# Side-chain edits in a nanobody directed at a regulatory protein

The target is a regulatory protein, or possibly one domain of it. The site is a surface formed by helices and their adjoining loops.

Target sequence: MVNTSKLEGRIRECGYTMAFVATQLGISRQAFRLKRSGKRQFTGYEIKVLSDLLHIDSIEEMKDFFLN

Starting nanobody (VHH) sequence: QVKLQQSGGGLVQPGGSLRLSCAASESISSRSVAGWYRQAPGNQRELVATILSSGITNYADSVKGRFTISRDNAKNTVYLQMNNLEPGDTAVYYCNLHRRISKSGAEQYWGQGTQVTVSS

Co-folded model of the target and the binder:
């Protein structure tokens, strides 16, 4: 389960817009909205990109964002 | 405080090539996303290319296949190789660095800009 509030909060803390993050994932803004709300799953590739982009560096953090 | 010093750019004929450089005053390796943006007169600044610390890249559709972003972490430098330049590539190019400083903080830095002019 994606923790929507934590994910959106980290994006803001890193100084990114949702549009910028969607571009980095190679998906539309709408697709990103569905994925970060939990209505659609992120692929393994997208989780890797998000982890790089948002500096999610530990297993504990990764669980908090994506396996909650 | 990270400072970004740009170099390269200039005037070139259509079909020509230029390489832009952006040197950071601090390490750009494990906590940064680097990129190039451009702004033509009367237009909004637009994303050209980004490169993650892992080496993953992304490009605007208008430059795919012609531009290559790269980073040399030993030199704390990001490059934009621009090939087969077109008049539509004419703009001021800015390098950008998104860097996470702490758990709750992040910073964004911009280079001073360099003019690229493509004209016949």
């Amino acid at each position: 389960m994606v923790n929507t509030s934590k994910l959106e909060g980290r994006i803001r803390e890193c100084g990114y817009t949702m549009a910028f993050v969607a571009t980095q994932l190679g998906i539309s803004r709408q697709a990103f909205r569905l994925k970060r709300s939990g209505k659609r799953q992120f692929t393994g590739y997208e989780i890797k990109v998000l982890s790089d982009l948002l500096h999610i560096d530990s297993i504990e953090e990764m669980k908090d964002f994506f396996l909650n | 405080q990270v400072k970004l010093q740009q170099s390269g750019g200039g005037l070139v004929q259509p079909g020509g090539s230029l390489r832009l450089s952006c040197a950071a005053s601090e390490s750009i390796s494990s906590r940064s996303v680097a990129g190039w943006y451009r702004q033509a007169p009367g237009n909004q600044r637009e994303l050209v290319a980004t490169i993650l610390s892992s080496g993953i890249t992304n490009y605007a559709d208008s430059v795919k296949g012609r531009f290559t972003i790269s980073r040399d972490n030993a030199k704390n430098t990001v490059y934009l190789q621009m090939n087969n330049l077109e008049p539509g590539d004419t703009a001021v190019y800015y390098c950008n660095l998104h860097r996470r400083i702490s758990k709750s903080g992040a910073e964004q830095y911009w280079g001073q800009g360099t003019q690229v002019t493509v004209s016949s």

Numbering is sequential along each chain and follows no antibody scheme. All structures and outcomes here are computed predictions, not measurements. Every edit is made in the binder, and each mutant is compared with the parent, the best design up to that point.

## Leu52Tyr and Ala106Lys

Leu52 in CDR2 rests against target Val49 and Asp52, and Ala106 in CDR3 against target Cys14. Where both are replaced, predicted affinity slips. No reliable pose emerges, although either larger side chain might crowd its neighbours.

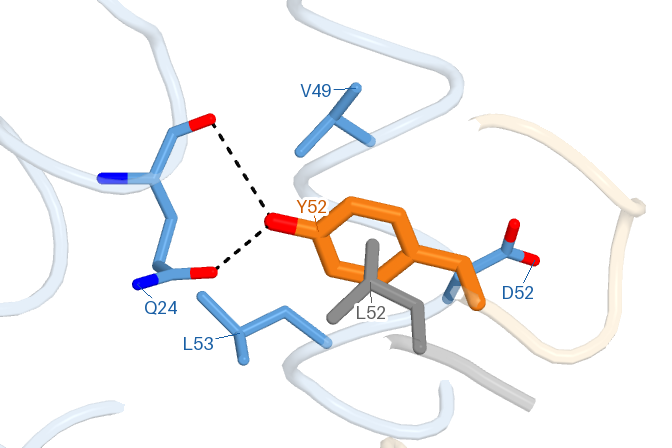
Leu52Tyr beside target Gln24, Val49, Asp52 and Leu53, with the old side chain gray, the new one orange and target residues blue. The close-ups each come from a single predicted structure, whose polar contacts are dashed; some don't hold up in repeat predictions, and the text doesn't count them.

## Val33Tyr and Asn58Ser

Val33 in CDR1 contacts target Leu53, while Asn58 in CDR2 hydrogen-bonds to the backbone of target Thr23. With these edits, modelled binding weakens. The pose is uncertain, leaving the cause unresolved.

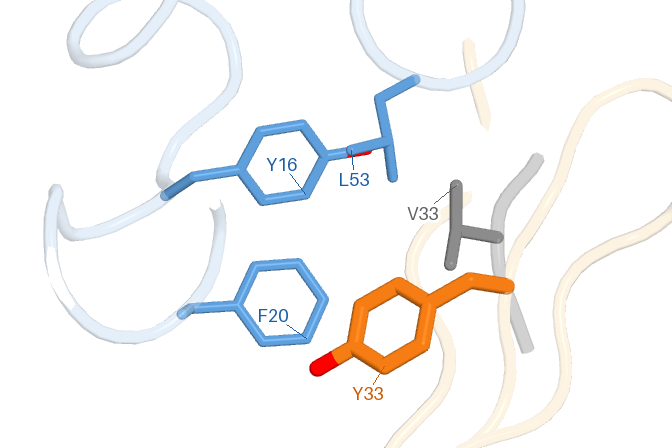
Val33Tyr with target Tyr16, Phe20 and Leu53.

## Lys103Arg

Lys103 in CDR3 only grazes target Arg10 and Glu13. Arginine makes predicted binding essentially no different. This suits a peripheral swap that conserves charge, though the mutant's placement is unsure.

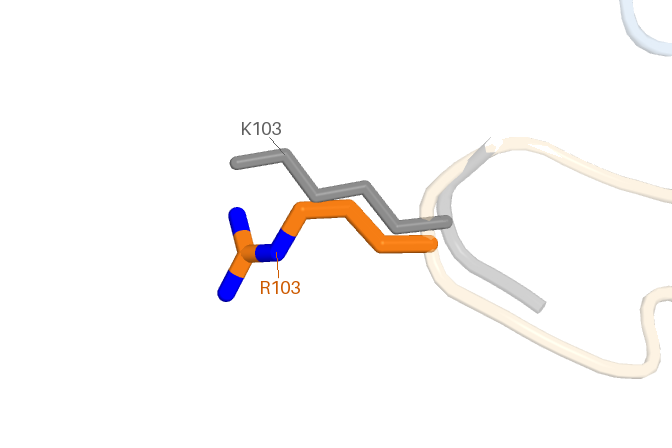
Lys103Arg, with no target residue near enough to draw.

## Gly105Asn

Gly105 in CDR3 brushes target Glu13. The Gly105Asn mutant looks like neither a better nor a worse binder in the prediction. Without a dependable pose, its contacts remain unknown.

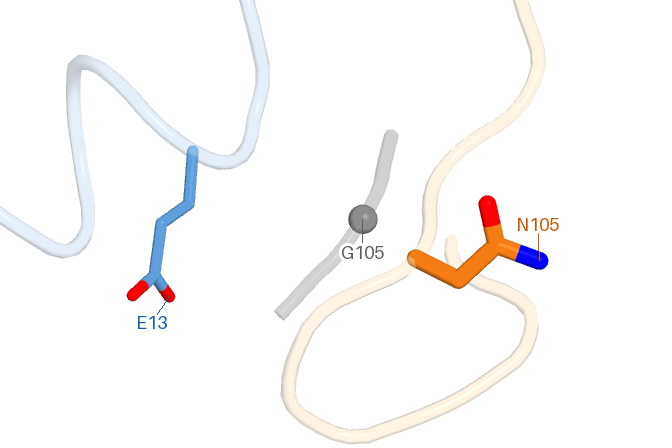
Gly105Asn beside target Glu13.

## Arg100Phe

Arg100 in CDR3 lies against target His55 and hydrogen-bonds to its backbone, but is also near the positively charged target Arg10. Where phenylalanine replaces it, predicted affinity climbs. The ring contacts target Glu13, Cys14 and His55, while Val33 and Leu52 release target Leu53 and Val49, respectively. Relief of charge repulsion and broader packing probably outweigh the lost contacts. This mutant becomes the parent.

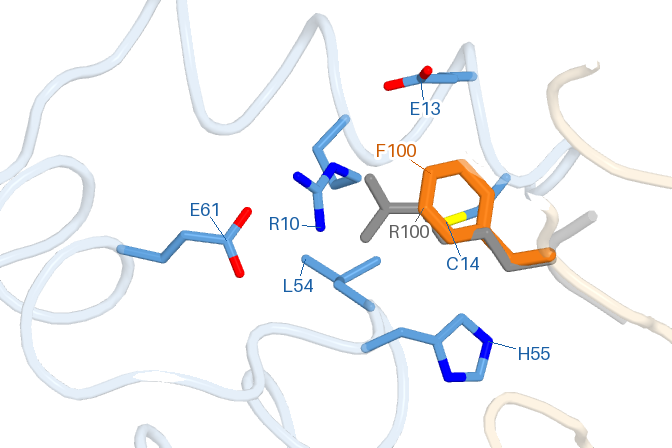
Arg100Phe among target Arg10, Glu13, Cys14, Leu54, His55 and Glu61.

## Ala34Ser and Ser102Gly

Ala34 in CDR1 has no persistent target contact, and Ser102 in CDR3 skims target Glu13. With both edits, computed binding improves. Neither new residue engages the target, but the binder's Arg31 gains a hydrogen bond to the backbone of target His55. The benefit may be indirect, through loop conformation, and cannot be assigned to one edit. Both are carried forward.

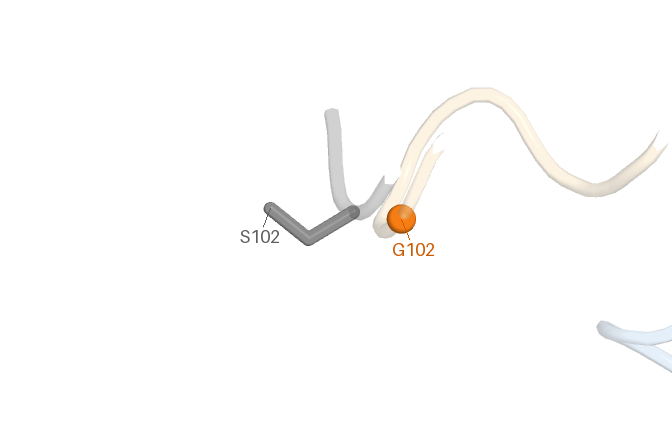
Ser102Gly, with no target residue within drawing distance.

## Asn58Leu and Gln108Glu

Asn58 now lightly touches target Thr23 and Gln24, while Gln108 in CDR3 makes no lasting contact. The pair makes predicted binding much weaker. No trustworthy pose is available to distinguish the loss of a polar group from the addition of a negative charge.

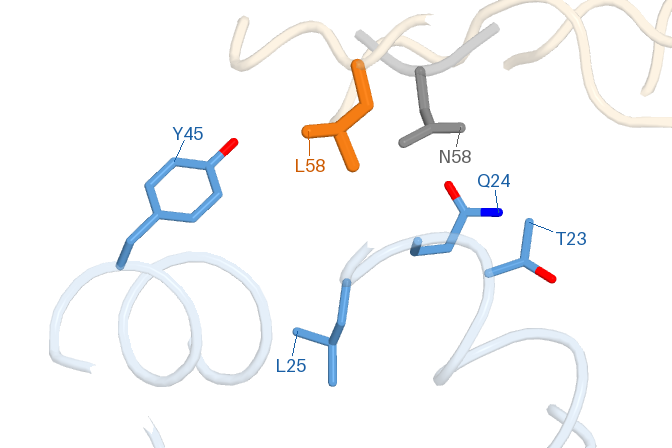
Asn58Leu near target Thr23, Gln24, Leu25 and Tyr45.

## Arg31Asn and Gly102Leu

Arg31 in CDR1, although near target Arg10, forms a salt bridge with target Asp57, leans on target His55 and hydrogen-bonds to its backbone. Gly102 makes no regular contact. The mutant is modelled as a far worse binder than the parent. Asn31 still touches and hydrogen-bonds to target His55, Leu102 finds no partner, and Phe100 loses a contact with target Arg10. The missing salt bridge is a plausible cause, though Leu102 may also strain its loop.

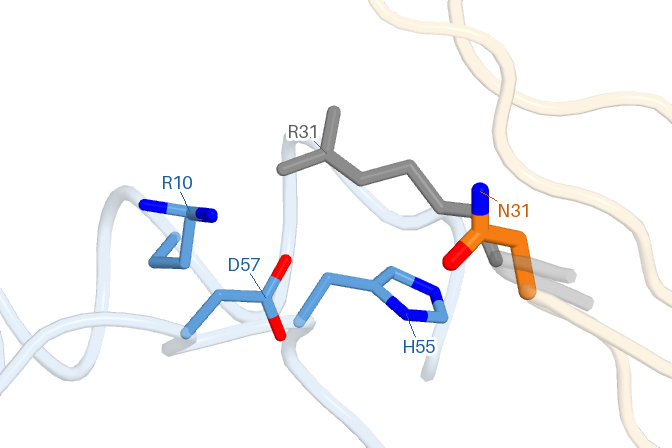
Arg31Asn with target Arg10, His55 and Asp57.

## Phe100Arg and Gly102Ser

Phe100 sits against target Arg10, Glu13, Cys14 and His55, while Gly102 stays clear. Where both revert to their starting residues, predicted affinity falls steeply. The pose is unresolved, but repulsion from target Arg10 may have returned.

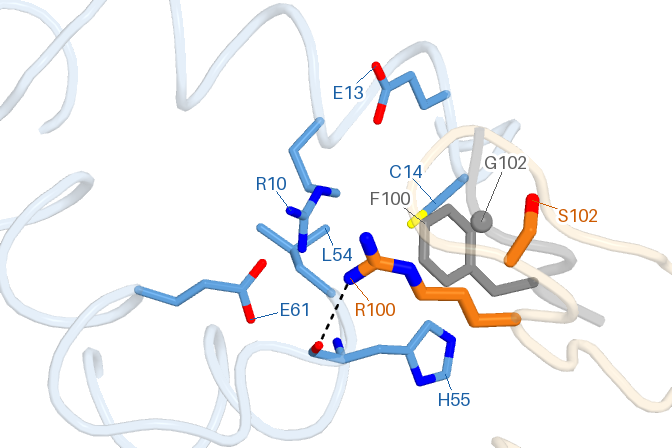
Phe100Arg and Gly102Ser, shown with target Arg10, Glu13, Cys14, Leu54, His55 and Glu61.

## Phe100Gly

This edit removes the same ring from the patch between target Arg10 and His55. With glycine, computed binding weakens. Gly100 only brushes target His55, and Arg31 loses contacts there while gaining a salt bridge to target Asp52. Since glycine also avoids the charge clash, the ring's packing appears valuable in itself.

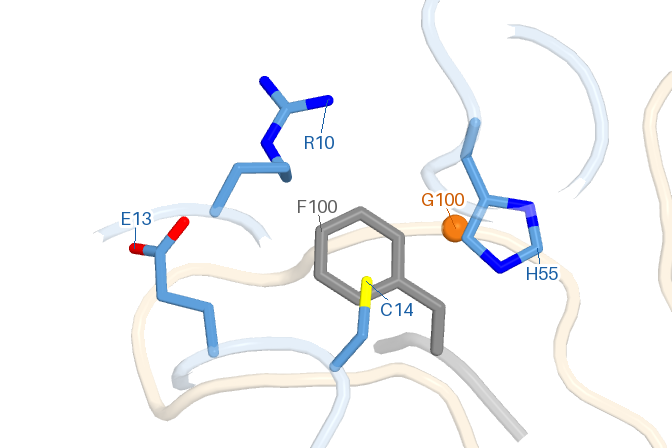
Phe100Gly with target Arg10, Glu13, Cys14 and His55.

## His98Asn and Ala106His

In CDR3, His98 contacts target Tyr16. Ala106 touches target Cys14 and shares a backbone-to-backbone hydrogen bond with target Glu13. The edits make predicted binding stronger. Asn98 retains the Tyr16 contact and hydrogen-bonds to the backbone of target Cys14. His106 keeps alanine's contacts, lies against target Gly15 and adds hydrogen bonds to the backbone of target Glu13 and Gly15. Both polar side chains seem suited to this exposed main chain, although their contributions cannot be separated. The mutant becomes the parent.

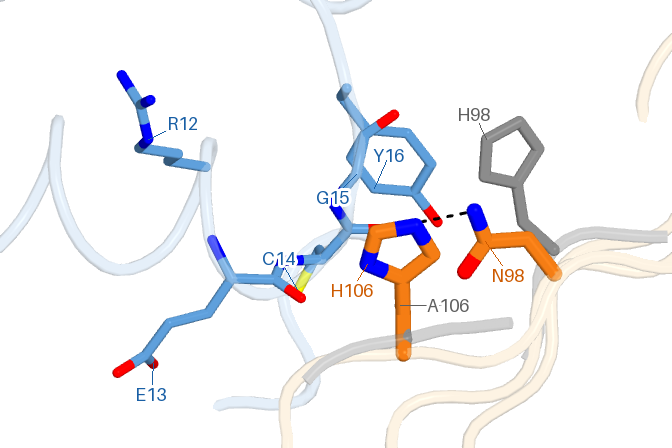
Ala106His and His98Asn along target Arg12, Glu13, Cys14, Gly15 and Tyr16.

## Arg31Asn and His106Leu

Arg31 holds target His55 and Asp57, and His106 follows target Glu13 to Gly15. In the prediction, this mutant looks like a much worse binder. Its pose is undetermined, but asparagine cannot form the salt bridge and leucine has no side-chain hydrogen-bonding group.

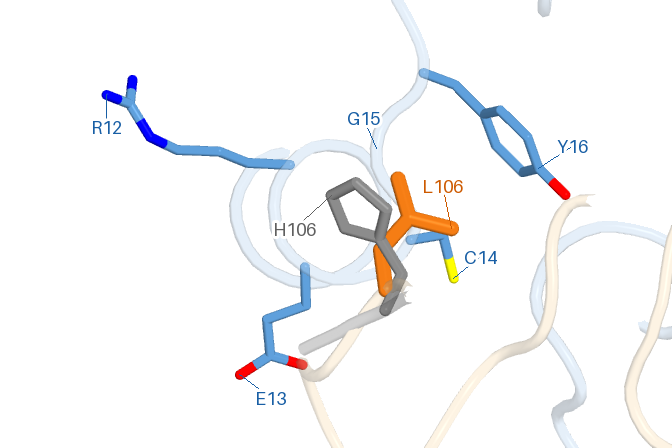
His106Leu, overlaid on the parent's pose, with target Arg12 to Tyr16.

## Asn58Thr and Gly105Lys

Asn58 rests on target Gln24, and Gly105 skims target Glu13. Where both change, modelled affinity drops sharply. Thr58 gains a hydrogen bond to target Gln24 and the binder's Ser104 gains one to target Glu13, which Lys105 only grazes. However, His106 loses bonds to the target backbone at Glu13 and Gly15, as does Arg31 at His55. The new contacts apparently fail to compensate.

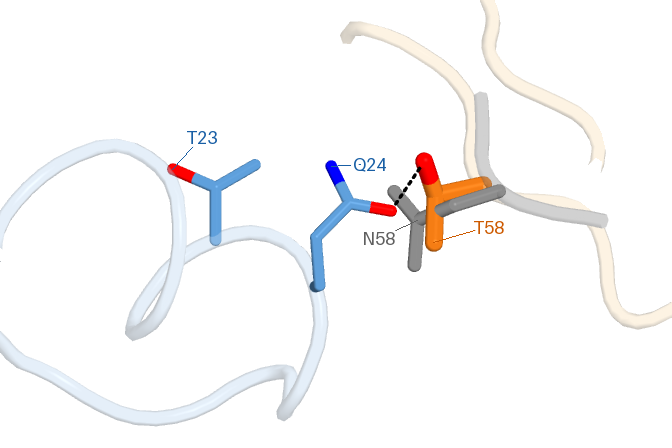
Asn58Thr beside target Thr23 and Gln24.

## Val33Gln and Leu52Asn

Val33 lies at the fringe of target Tyr16, Leu53 and His55, while Leu52 sits against target Asp52 and Leu53. With these edits, predicted binding weakens greatly. Gln33 hydrogen-bonds to target Tyr16 and the Cys14 backbone, and Asn52 to the backbone of target Asp52. The binder shifts, however, and framework Leu47 leaves target Phe20. Polar groups may be poor substitutes for nonpolar packing here.

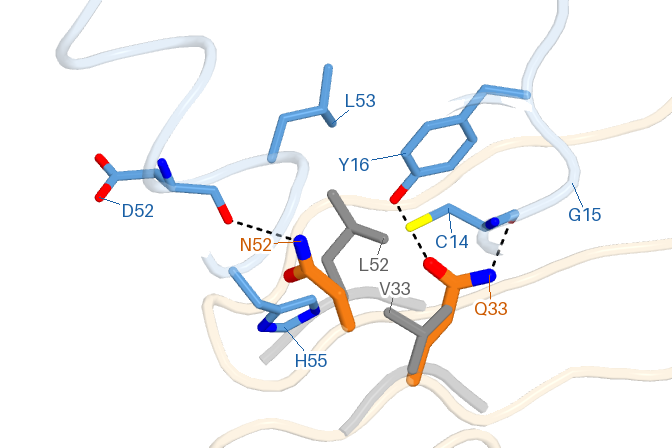
Leu52Asn and Val33Gln, with the parent overlaid on the new pose, near target Cys14, Gly15, Tyr16, Asp52, Leu53 and His55.

## Phe100Val and Gly102Asn

Phe100 spans target Arg10, Glu13, Cys14 and His55, whereas Gly102 has no stable partner. The pair makes computed binding far weaker. Val100 reaches only target Cys14, Asn102 stays unengaged, and Arg31, Ser54 and His106 lose hydrogen bonds. Valine is probably too small, but because glycine alone at 100 cost less in an earlier parent, Asn102 may contribute.

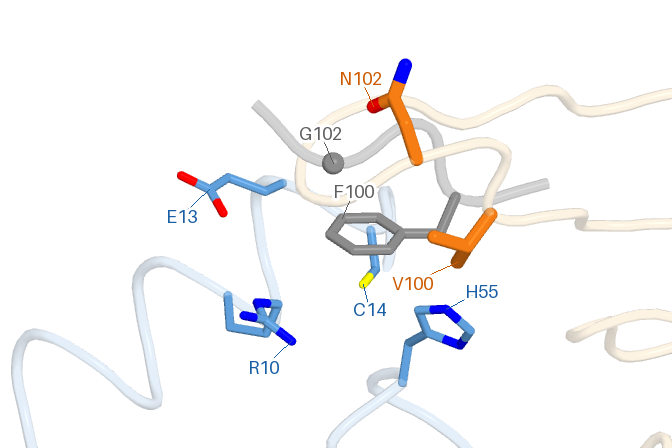
Phe100Val and Gly102Asn, shown with target Arg10, Glu13, Cys14 and His55.

## Leu52Ile and Gly105Phe

Leu52 contacts target Asp52 and Leu53, and Gly105 lightly meets target Glu13. The mutant is predicted to be a much poorer binder than the parent. With no reliable pose, altered branching at 52 and added bulk at 105 both remain possible causes.

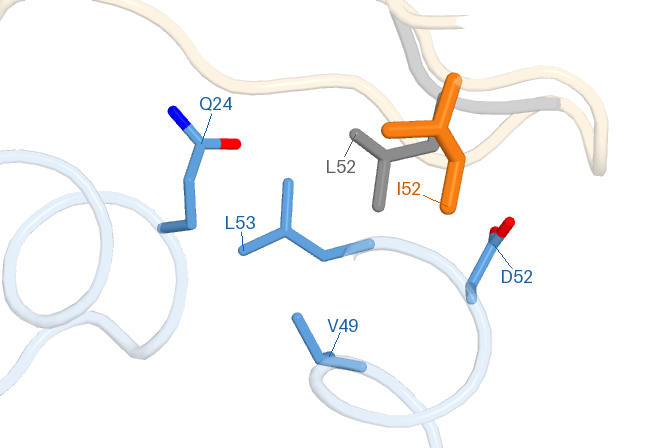
Leu52Ile, overlaid on the parent's pose, with target Gln24, Val49, Asp52 and Leu53.

## Arg31Leu and His106Ile

Arg31 makes polar contacts with target His55 and Asp57, as His106 does with the backbone of target Glu13 and Gly15. Where both become aliphatic, predicted affinity plunges. Leu31 disengages, Ile106 retains only target Cys14, and the binder moves, breaking Asn98's hydrogen bond. Nonpolar side chains presumably cannot satisfy these polar partners.

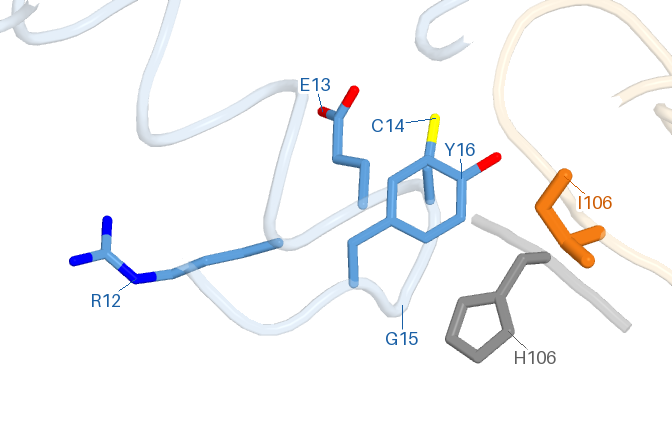
His106Ile beside target Arg12 to Tyr16.

## Ser32Leu and Gly105Met

Ser32 in CDR1 grazes target His55, and Gly105 grazes target Glu13. With the two edits, modelled binding weakens severely. The placement is uncertain, so crowding by the larger residues is only a conjecture.

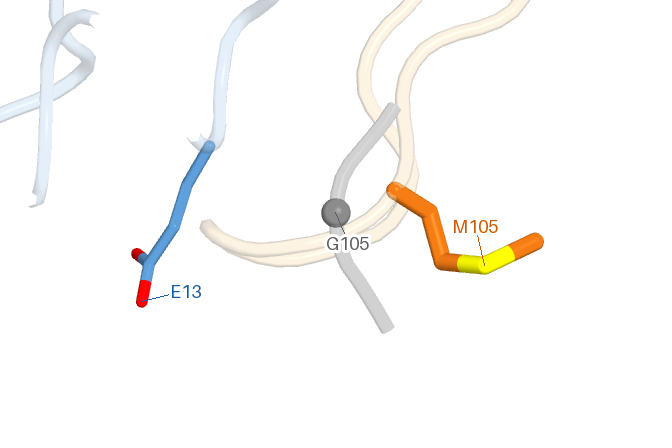
Gly105Met near target Glu13.

## Arg31Val

Arg31 hydrogen-bonds to target His55 and pairs with target Asp57. Valine makes predicted binding much weaker. Val31 makes no sustained contact, and although Ser32 picks up target Tyr16 and His55, Ser54 and His106 lose backbone hydrogen bonds. This single edit suggests that arginine's reach and charge anchor the interface.

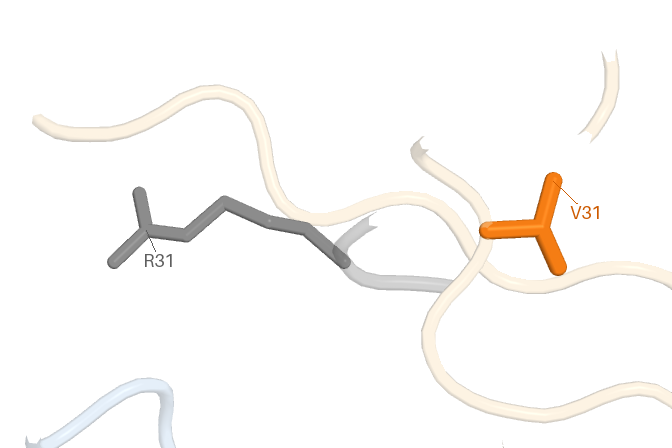
Arg31Val, with the parent overlaid on the new pose and no target residue near enough to draw.

## The resulting design

The best design carries Ala34Ser, His98Asn, Arg100Phe, Ser102Gly and Ala106His. It is predicted to bind far better than the starting nanobody, with a confidently modelled interface.

Final sequence: QVKLQQSGGGLVQPGGSLRLSCAASESISSRSVSGWYRQAPGNQRELVATILSSGITNYADSVKGRFTISRDNAKNTVYLQMNNLEPGDTAVYYCNLNRFIGKSGHEQYWGQGTQVTVSS

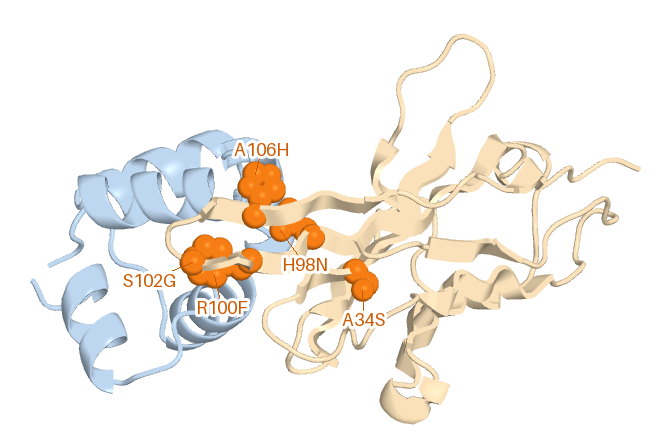
The final complex, with the target pale blue, the binder pale orange and side chains that differ from the start as orange spheres.

## What the target asks of a binder

The predictions favor a long, positive side chain at binder position 31, reaching target His55 and Asp57, and a large, uncharged ring at 100, covering target Arg10, Glu13, Cys14 and His55. Single edits support both preferences. They also favor Asn98 and His106, as a pair, for hydrogen bonding to the target backbone from Glu13 to Gly15. Ser34 and Gly102 seem to help indirectly, again only on joint evidence.

On the other side of the modelled interface, binder Leu47 and Thr50 cover target Phe20, Thr50 and Asn58 meet target Gln24, Leu52 rests on target Asp52 and Leu53, and Ser54 hydrogen-bonds to target Asp52. Of these, only 52 and 58 are varied, always with another edit and never with a predicted gain.

The predictions argue against arginine or small residues at 100 and against shortening and neutralising Arg31. More tentatively, they disfavor aliphatic replacements for His106 and bulky residues at 105. New hydrogen bonds appear to be of little use when they come at the expense of the established contacts.